Student: Which surface of the target does the binder cover? The target is the bacterial addiction module toxin RelE: MSYDLILTDNFKKEAKKLLKKYASLKLELAELGELLQENPTLGISLGNGVFKIRLAVASKNKGKSGGMRILYLVRIINQKIYLFSIFDKSEKESISAKDITEILKMKTFYNTKPTSKS
The starting antibody Fv is: VH: QVQLQQSGPGLVKPSQTLSLTCGISGDSVSSSYSAWNWLRQSPSRGLEWLGRTYYKYGWSNDYAVSMKSRITINPDTSRNQFSLQLNSVTPEDTAVYYCARGRRLGPLEYPLYIDVWGRGTLVTVSS VL: QSVLTQPPSASGTPGQRVTISCSGSSSNSGYGQVNWYQQVPGKPPKLLIYYNNKRPSGVSDRFSGSKSGTSASLAISGLQSEDEADYYCEAFDDGDDADVFGGGTKLTVL

A model of the two together, with the target as the first chain:
Amino acid sequence: MSYDLILTDNFKKEAKKLLKKYASLKLELAELGELLQENPTLGISLGNGVFKIRLAVASKNKGKSGGMRILYLVRIINQKIYLFSIFDKSEKESISAKDITEILKMKTFYNTKPTSKS
Amino acid sequence: QVQLQQSGPGLVKPSQTLSLTCGISGDSVSSSYSAWNWLRQSPSRGLEWLGRTYYKYGWSNDYAVSMKSRITINPDTSRNQFSLQLNSVTPEDTAVYYCARGRRLGPLEYPLYIDVWGRGTLVTVSS
Amino acid sequence: QSVLTQPPSASGTPGQRVTISCSGSSSNSGYGQVNWYQQVPGKPPKLLIYYNNKRPSGVSDRFSGSKSGTSASLAISGLQSEDEADYYCEAFDDGDDADVFGGGTKLTVL
Repeated sequence: MSYDLILTDNFKKEAKKLLKKYASLKLELAELGELLQENPTLGISLGNGVFKIRLAVASKNKGKSGGMRILYLVRIINQKIYLFSIFDKSEKESISAKDITEILKMKTFYNTKPTSKS
Repeated sequence: QVQLQQSGPGLVKPSQTLSLTCGISGDSVSSSYSAWNWLRQSPSRGLEWLGRTYYKYGWSNDYAVSMKSRITINPDTSRNQFSLQLNSVTPEDTAVYYCARGRRLGPLEYPLYIDVWGRGTLVTVSS
Repeated sequence: QSVLTQPPSASGTPGQRVTISCSGSSSNSGYGQVNWYQQVPGKPPKLLIYYNNKRPSGVSDRFSGSKSGTSASLAISGLQSEDEADYYCEAFDDGDDADVFGGGTKLTVL
């Protein structure tokens, strides 16, 4: 069973900065995407279908508490995985429940009607 | 087929260092898909995870909070082994000690489950 | 500070279905996947279930796992005498970067 992997605008914005900084990150993200499509619940559950997963990054300094943290939402009904945040642990220790709640309010996660234009 | 062979003394005196070695065949201690664990088991505490070492873009260790001050786990790539040293032992450290392989998937920083176990080594701490 | 709680014992008769629970702390530091191990007396533990509900090759489909919230369950259907063993749940504690094992459940087949 394979889930659709969707990158939110926030994830793309955050990832763009990190991809400039860490040359290997593109490969690690591609490998992670394949793993999540096969097993969406690999990460640690934060409730409400939200997960966090730890990602090792080869181009990051060794021996430091490092790597990236990725937050993603699993929608079982639609078989979709939304990668919605990525951050470097060395630059951001944690994401609060309030921050997660605000991110989840973003329109990207809702199956909304097409916008009316006239 | 992956196999783990444990070796080390079965008797250690209080205040000394417990030292065990785990040899690996069928896999590499430096495999990026594996993590190398030590655990122990006694009637009073049941099964306890002590720590691990693993290689992913460099060597890393994770240790049980209760053990961090006394434990060291080291890989030996030339011998394809990994070791446990537990300092300042007391009779409460008497247990069957297991080495075990944990599996990792791709770029994840931590192993997800333990799939291969050594046969166990009883270590008695007594004067 | 994660704790996995299992009942210390369980029992059933051949052919029955038995379940063994594994409960996490409500002060949760984040459980991801729950794994289960079977230990026959005198032998090392053996992987029985991983990722909450997956069976490795060679494990009978009589064994199944499930997880809801901070509670996980191992079910054994068609109970057989060789199922008499100790059963342990295990999960990763993200707060402490550590694996945590439950206290174990001794299953007796009557």

Tutor: It covers a helix face and the neighboring strands and loops, where target L35, L42 and I44 offer nonpolar surface and K52 and R54 offer positive charge. Numbering is sequential along each chain. All structures and binding changes here are predictions, not measurements.

Student: Which direction does affinity move with heavy-chain L105S?

Tutor: Downward, by prediction. This CDR-H3 leucine rests against target L35. With serine, the complex has no reliable modelled arrangement, so the new contacts are unknown. The nonpolar contact may matter in this starting loop, and we keep the starting design.

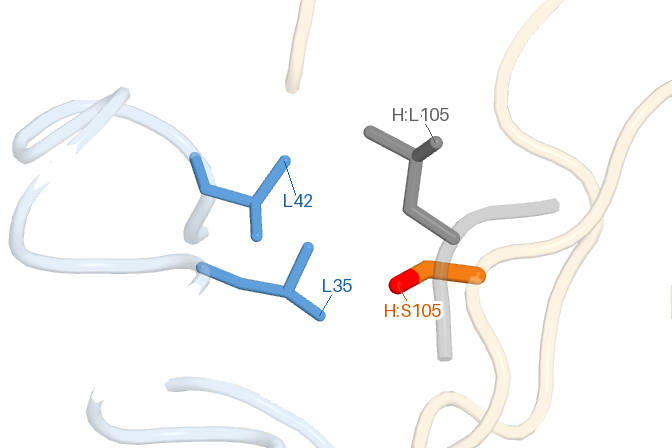
Heavy-chain L105S near target L35 and L42, with the old side chain gray, the new one orange and target residues blue. Only one of the repeated predictions is pictured each time, with dashes for its possible hydrogen bonds; some don't hold up in repeat predictions, and the text doesn't count them.

Student: What's heavy-chain P107N likely to do to binding?

Tutor: Likely enhance it. The CDR-H3 proline lies against target E28, E31 and L55. Asparagine keeps the E28 contact and the backbone hydrogen bond with A56, and adds a hydrogen bond to E31. Heavy-chain L105 and P111 now reach target L42, and heavy-chain L108 reaches L35. Heavy-chain E109 loses its salt bridge to target R69, and light-chain Y51 leaves L42. Perhaps a polar residue suits this acidic edge, or the loop settles better without proline. This becomes the working design.

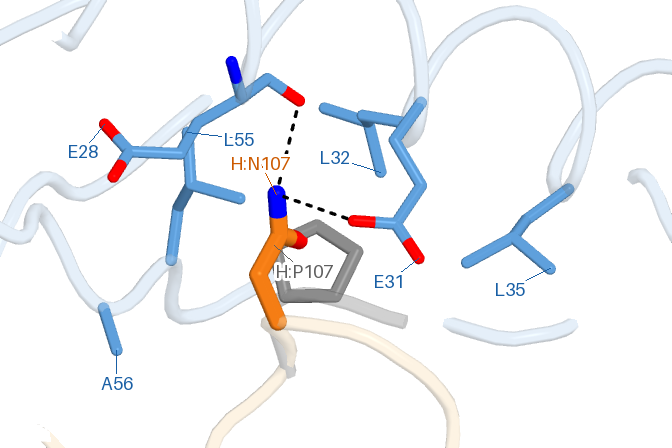
Heavy-chain P107N with target E28, E31, L55 and A56.

Student: Would heavy-chain G106H likely compromise the hold on the target?

Tutor: Yes, it probably would. Glycine only grazes target E31, and histidine merely brushes E31 and L35, while heavy-chain E109 loses its backbone hydrogen bond with target R54. The loop may need glycine's small size or flexibility, so it stays.

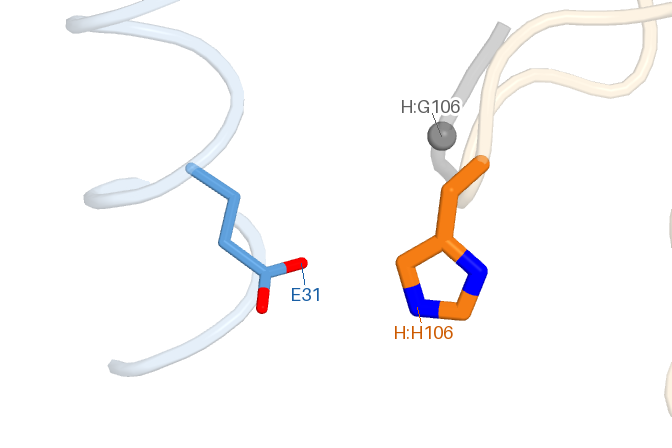
Heavy-chain G106H beside target E31.

Student: Which way does affinity go with heavy-chain Y110H+P111T?

Tutor: Upward, in the prediction. In CDR-H3, tyrosine leans on target R54. Histidine keeps that contact, nestles against G43, I44 and I53, and hydrogen-bonds to the backbone of L42 and R54. Threonine touches target L42 as proline does, and heavy-chain E109 gains contact with target A56. A compact ring with polar nitrogens plausibly suits this exposed backbone, but neither mutation can take the credit alone. Both join the working design.

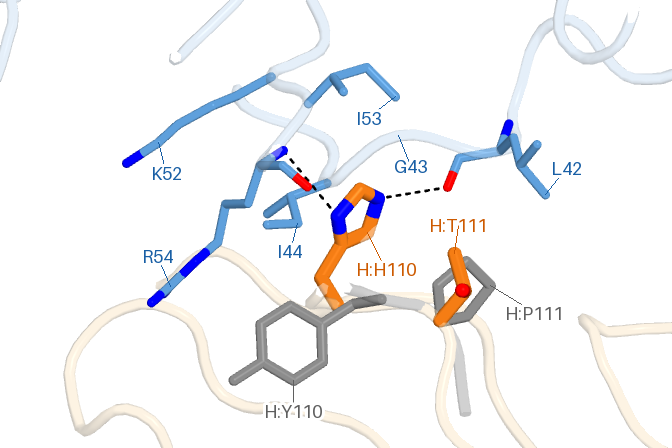
Heavy-chain Y110H+P111T with target L42, G43, I44, I53 and R54.

Student: What's light-chain Q33P likely to do?

Tutor: Likely strengthen binding. This CDR-L1 glutamine touches target L42 and hydrogen-bonds to its backbone. Proline keeps only the nonpolar contact. Meanwhile, light-chain Y51 returns to L42, light-chain N52 hydrogen-bonds to target T41, and heavy-chain L108 reaches target L32, though heavy-chain N107 loses its bond to E31. The rigid ring may help seat the surrounding loops. We carry it forward.

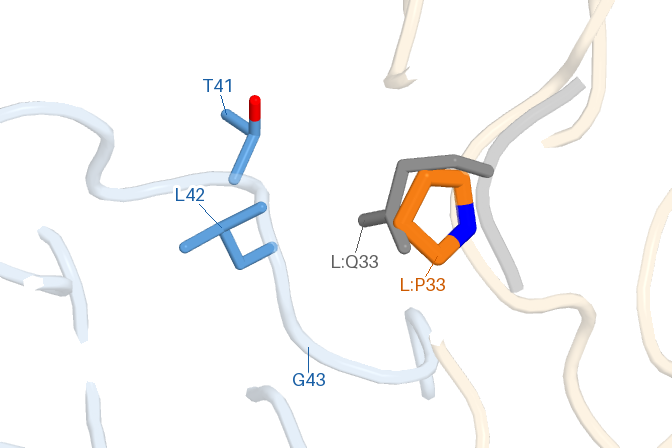
Light-chain Q33P beside target T41, L42 and G43.

Student: Would heavy-chain G102S+L105S likely loosen the hold?

Tutor: Unlikely; it probably stays about the same. CDR-H3 position 102 has no lasting target contact either way. At 105, leucine's packing against target L35 and L42 dwindles to a light touch, while heavy-chain N107 regains its bond to target E31, perhaps compensating. We adopt neither mutation.

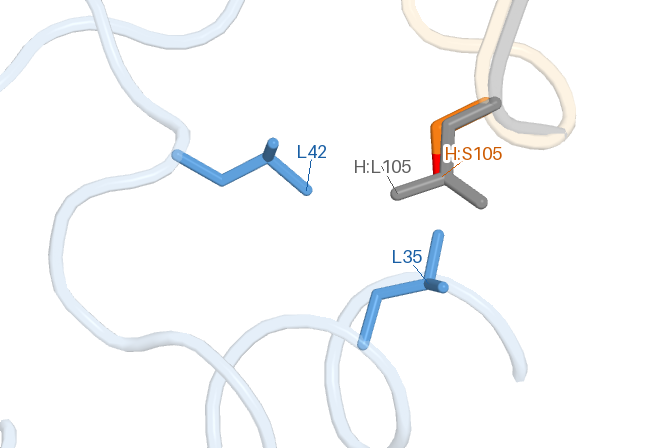
Heavy-chain L105S near target L35 and L42.

Student: Where does affinity move with heavy-chain K56I?

Tutor: Essentially nowhere, by prediction. This CDR-H2 lysine skims target A56. Isoleucine sits against it more fully, and heavy-chain E109 recovers its salt bridge to target R69. The contacts don't explain why these gains bring no benefit. Lysine stays.

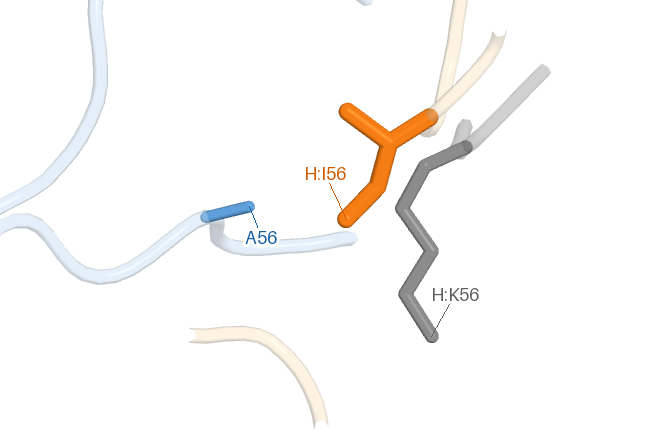
Heavy-chain K56I beside target A56.

Student: What's light-chain D97S likely to do to binding?

Tutor: Likely very little. The CDR-L3 aspartate's salt bridge to target R54 becomes a hydrogen bond from serine. Heavy-chain N107 regains target E31, while heavy-chain L108 loses L32. A neutral polar partner seems sufficient here, but the working design keeps aspartate.

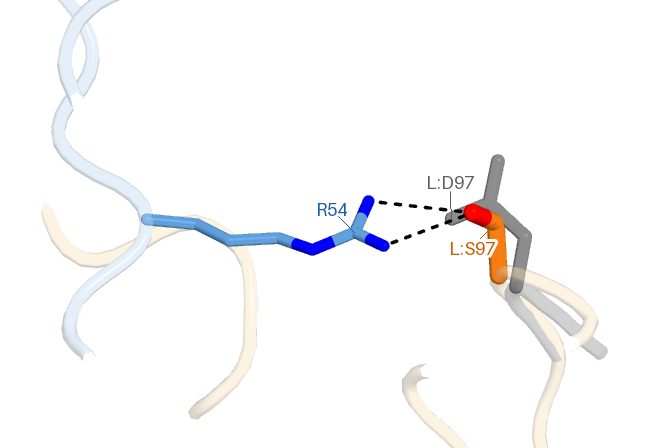
Light-chain D97S beside target R54.

Student: Would light-chain N52D likely compromise the hold?

Tutor: Unlikely; the predicted hold hardly changes. This CDR-L2 asparagine hydrogen-bonds to the side chain and backbone of target T41. Aspartate, lacking the amide donor, makes only glancing contact, and heavy-chain L108 loses target L32. Those bonds apparently contribute little overall. Asparagine remains.

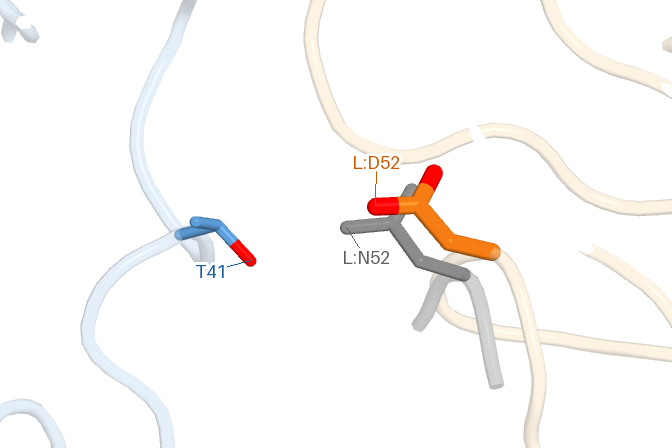
Light-chain N52D beside target T41.

Student: Which direction does affinity take with light-chain D94P?

Tutor: Sharply downward, in the model. This CDR-L3 aspartate touches target I44 and K52, forms salt bridges with K52 and R54, and hydrogen-bonds to R54 through its own backbone. Proline retains only the I44 contact. Heavy-chain E109 gains a salt bridge to R54 and contact with L55, without rescuing the variant. Losing the charge is a plausible cause, though proline may also distort the loop. We keep aspartate.

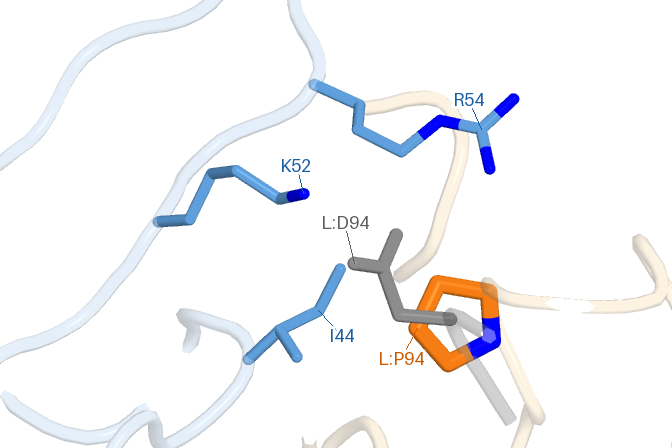
Light-chain D94P with target I44, K52 and R54.

Student: What's heavy-chain L105S alone likely to do in the current working design?

Tutor: Likely almost nothing. Leucine contacts target L35 and L42; serine retains L35, and heavy-chain N107 regains its bond to target E31. The same mutation fares worse in the starting design, so the adopted changes may make the interface less dependent on this leucine. It stays nonetheless.

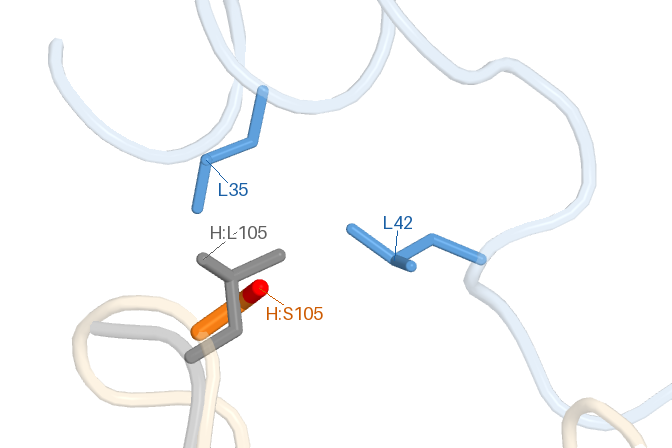
Heavy-chain L105S in the working design, near target L35 and L42.

Student: Would heavy-chain N107I likely weaken the hold?

Tutor: Yes, that is the prediction. Asparagine here touches target A56, with a backbone hydrogen bond between them. Isoleucine keeps that bond and spreads across target E28, E31, L32, L35 and L55, while heavy-chain E109 gains L55. However, heavy-chain L108 loses target L32 and light-chain N52 loses a hydrogen bond to T41. A branched nonpolar group may crowd the loop or sit poorly beside the glutamates. Asparagine stays.

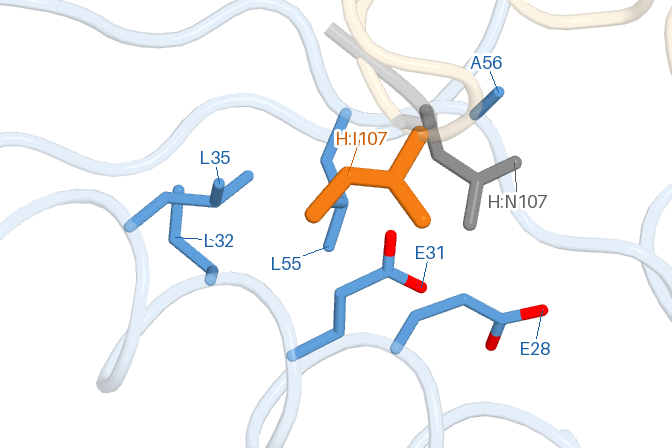
Heavy-chain N107I with target E28, E31, L32, L35, L55 and A56.

Student: Which way does affinity move with light-chain N53T?

Tutor: It is predicted to stay roughly put. This CDR-L2 asparagine only brushes target N39, and threonine makes no consistent contact, so there is probably little to lose. We leave it unchanged.

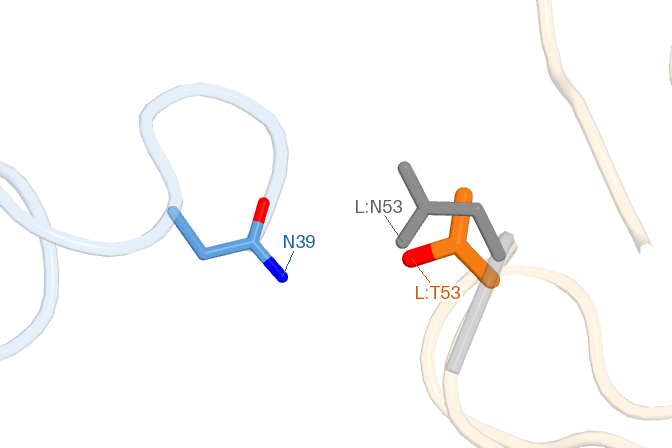
Light-chain N53T near target N39.

Student: What's heavy-chain S60T likely to do to binding?

Tutor: Likely nothing appreciable. This CDR-H2 serine has no persistent target contact. Threonine hydrogen-bonds to target K62, but heavy-chain L108 loses target L32. A bond to a flexible lysine may be worth little, and we keep serine.

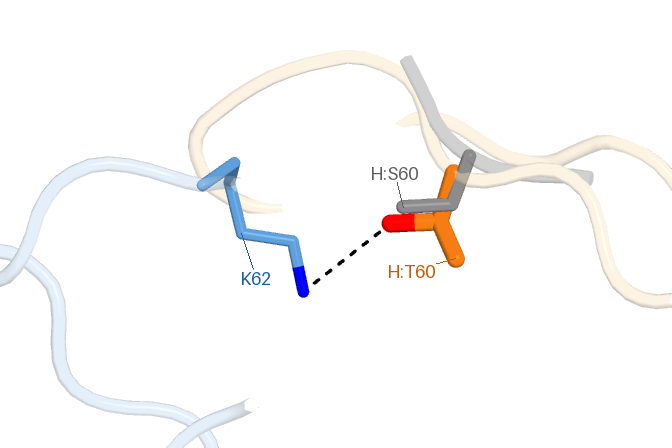
Heavy-chain S60T beside target K62.

Student: Which design comes out best overall?

Tutor: The one with heavy-chain P107N+Y110H+P111T and light-chain Q33P. Its interface is confidently modelled, and it is predicted to bind far better than the start: VH: QVQLQQSGPGLVKPSQTLSLTCGISGDSVSSSYSAWNWLRQSPSRGLEWLGRTYYKYGWSNDYAVSMKSRITINPDTSRNQFSLQLNSVTPEDTAVYYCARGRRLGNLEHTLYIDVWGRGTLVTVSS VL: QSVLTQPPSASGTPGQRVTISCSGSSSNSGYGPVNWYQQVPGKPPKLLIYYNNKRPSGVSDRFSGSKSGTSASLAISGLQSEDEADYYCEAFDDGDDADVFGGGTKLTVL

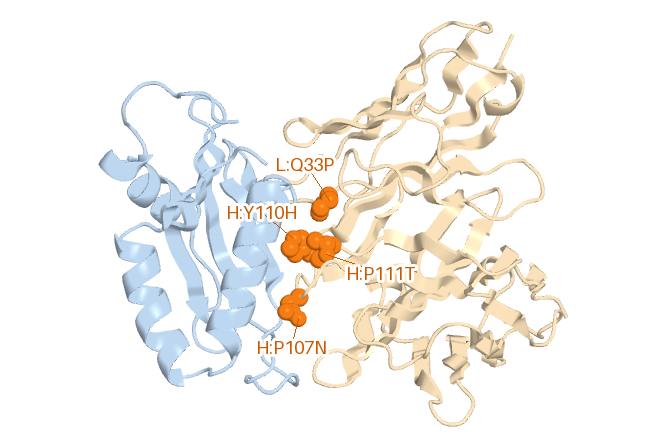
The whole final complex, with the target pale blue, the binder pale orange and side chains that differ from the start as orange spheres.

Student: So what does this target want from a binder?

Tutor: The predictions favor aspartate at light-chain 94, facing target K52 and R54, while light-chain 97 tolerates a neutral polar residue. In heavy-chain CDR-H3, they favor glycine at 106, asparagine at 107, and histidine at 110 together with threonine at 111, the histidine bonding to target backbone. Light-chain P33 suits target L42. Heavy-chain Y57 and L108 and light-chain F92 supply aromatic and nonpolar packing, and heavy-chain E109 pairs with the backbone of target R54, though no variant tests these positions.

The predictions argue against proline at light-chain 94, histidine at heavy-chain 106 and isoleucine at heavy-chain 107. Serine at heavy-chain 105 is tolerated only in the improved design. Extra contacts with target A56 or K62 bring no predicted gain, so more contact alone is a poor guide.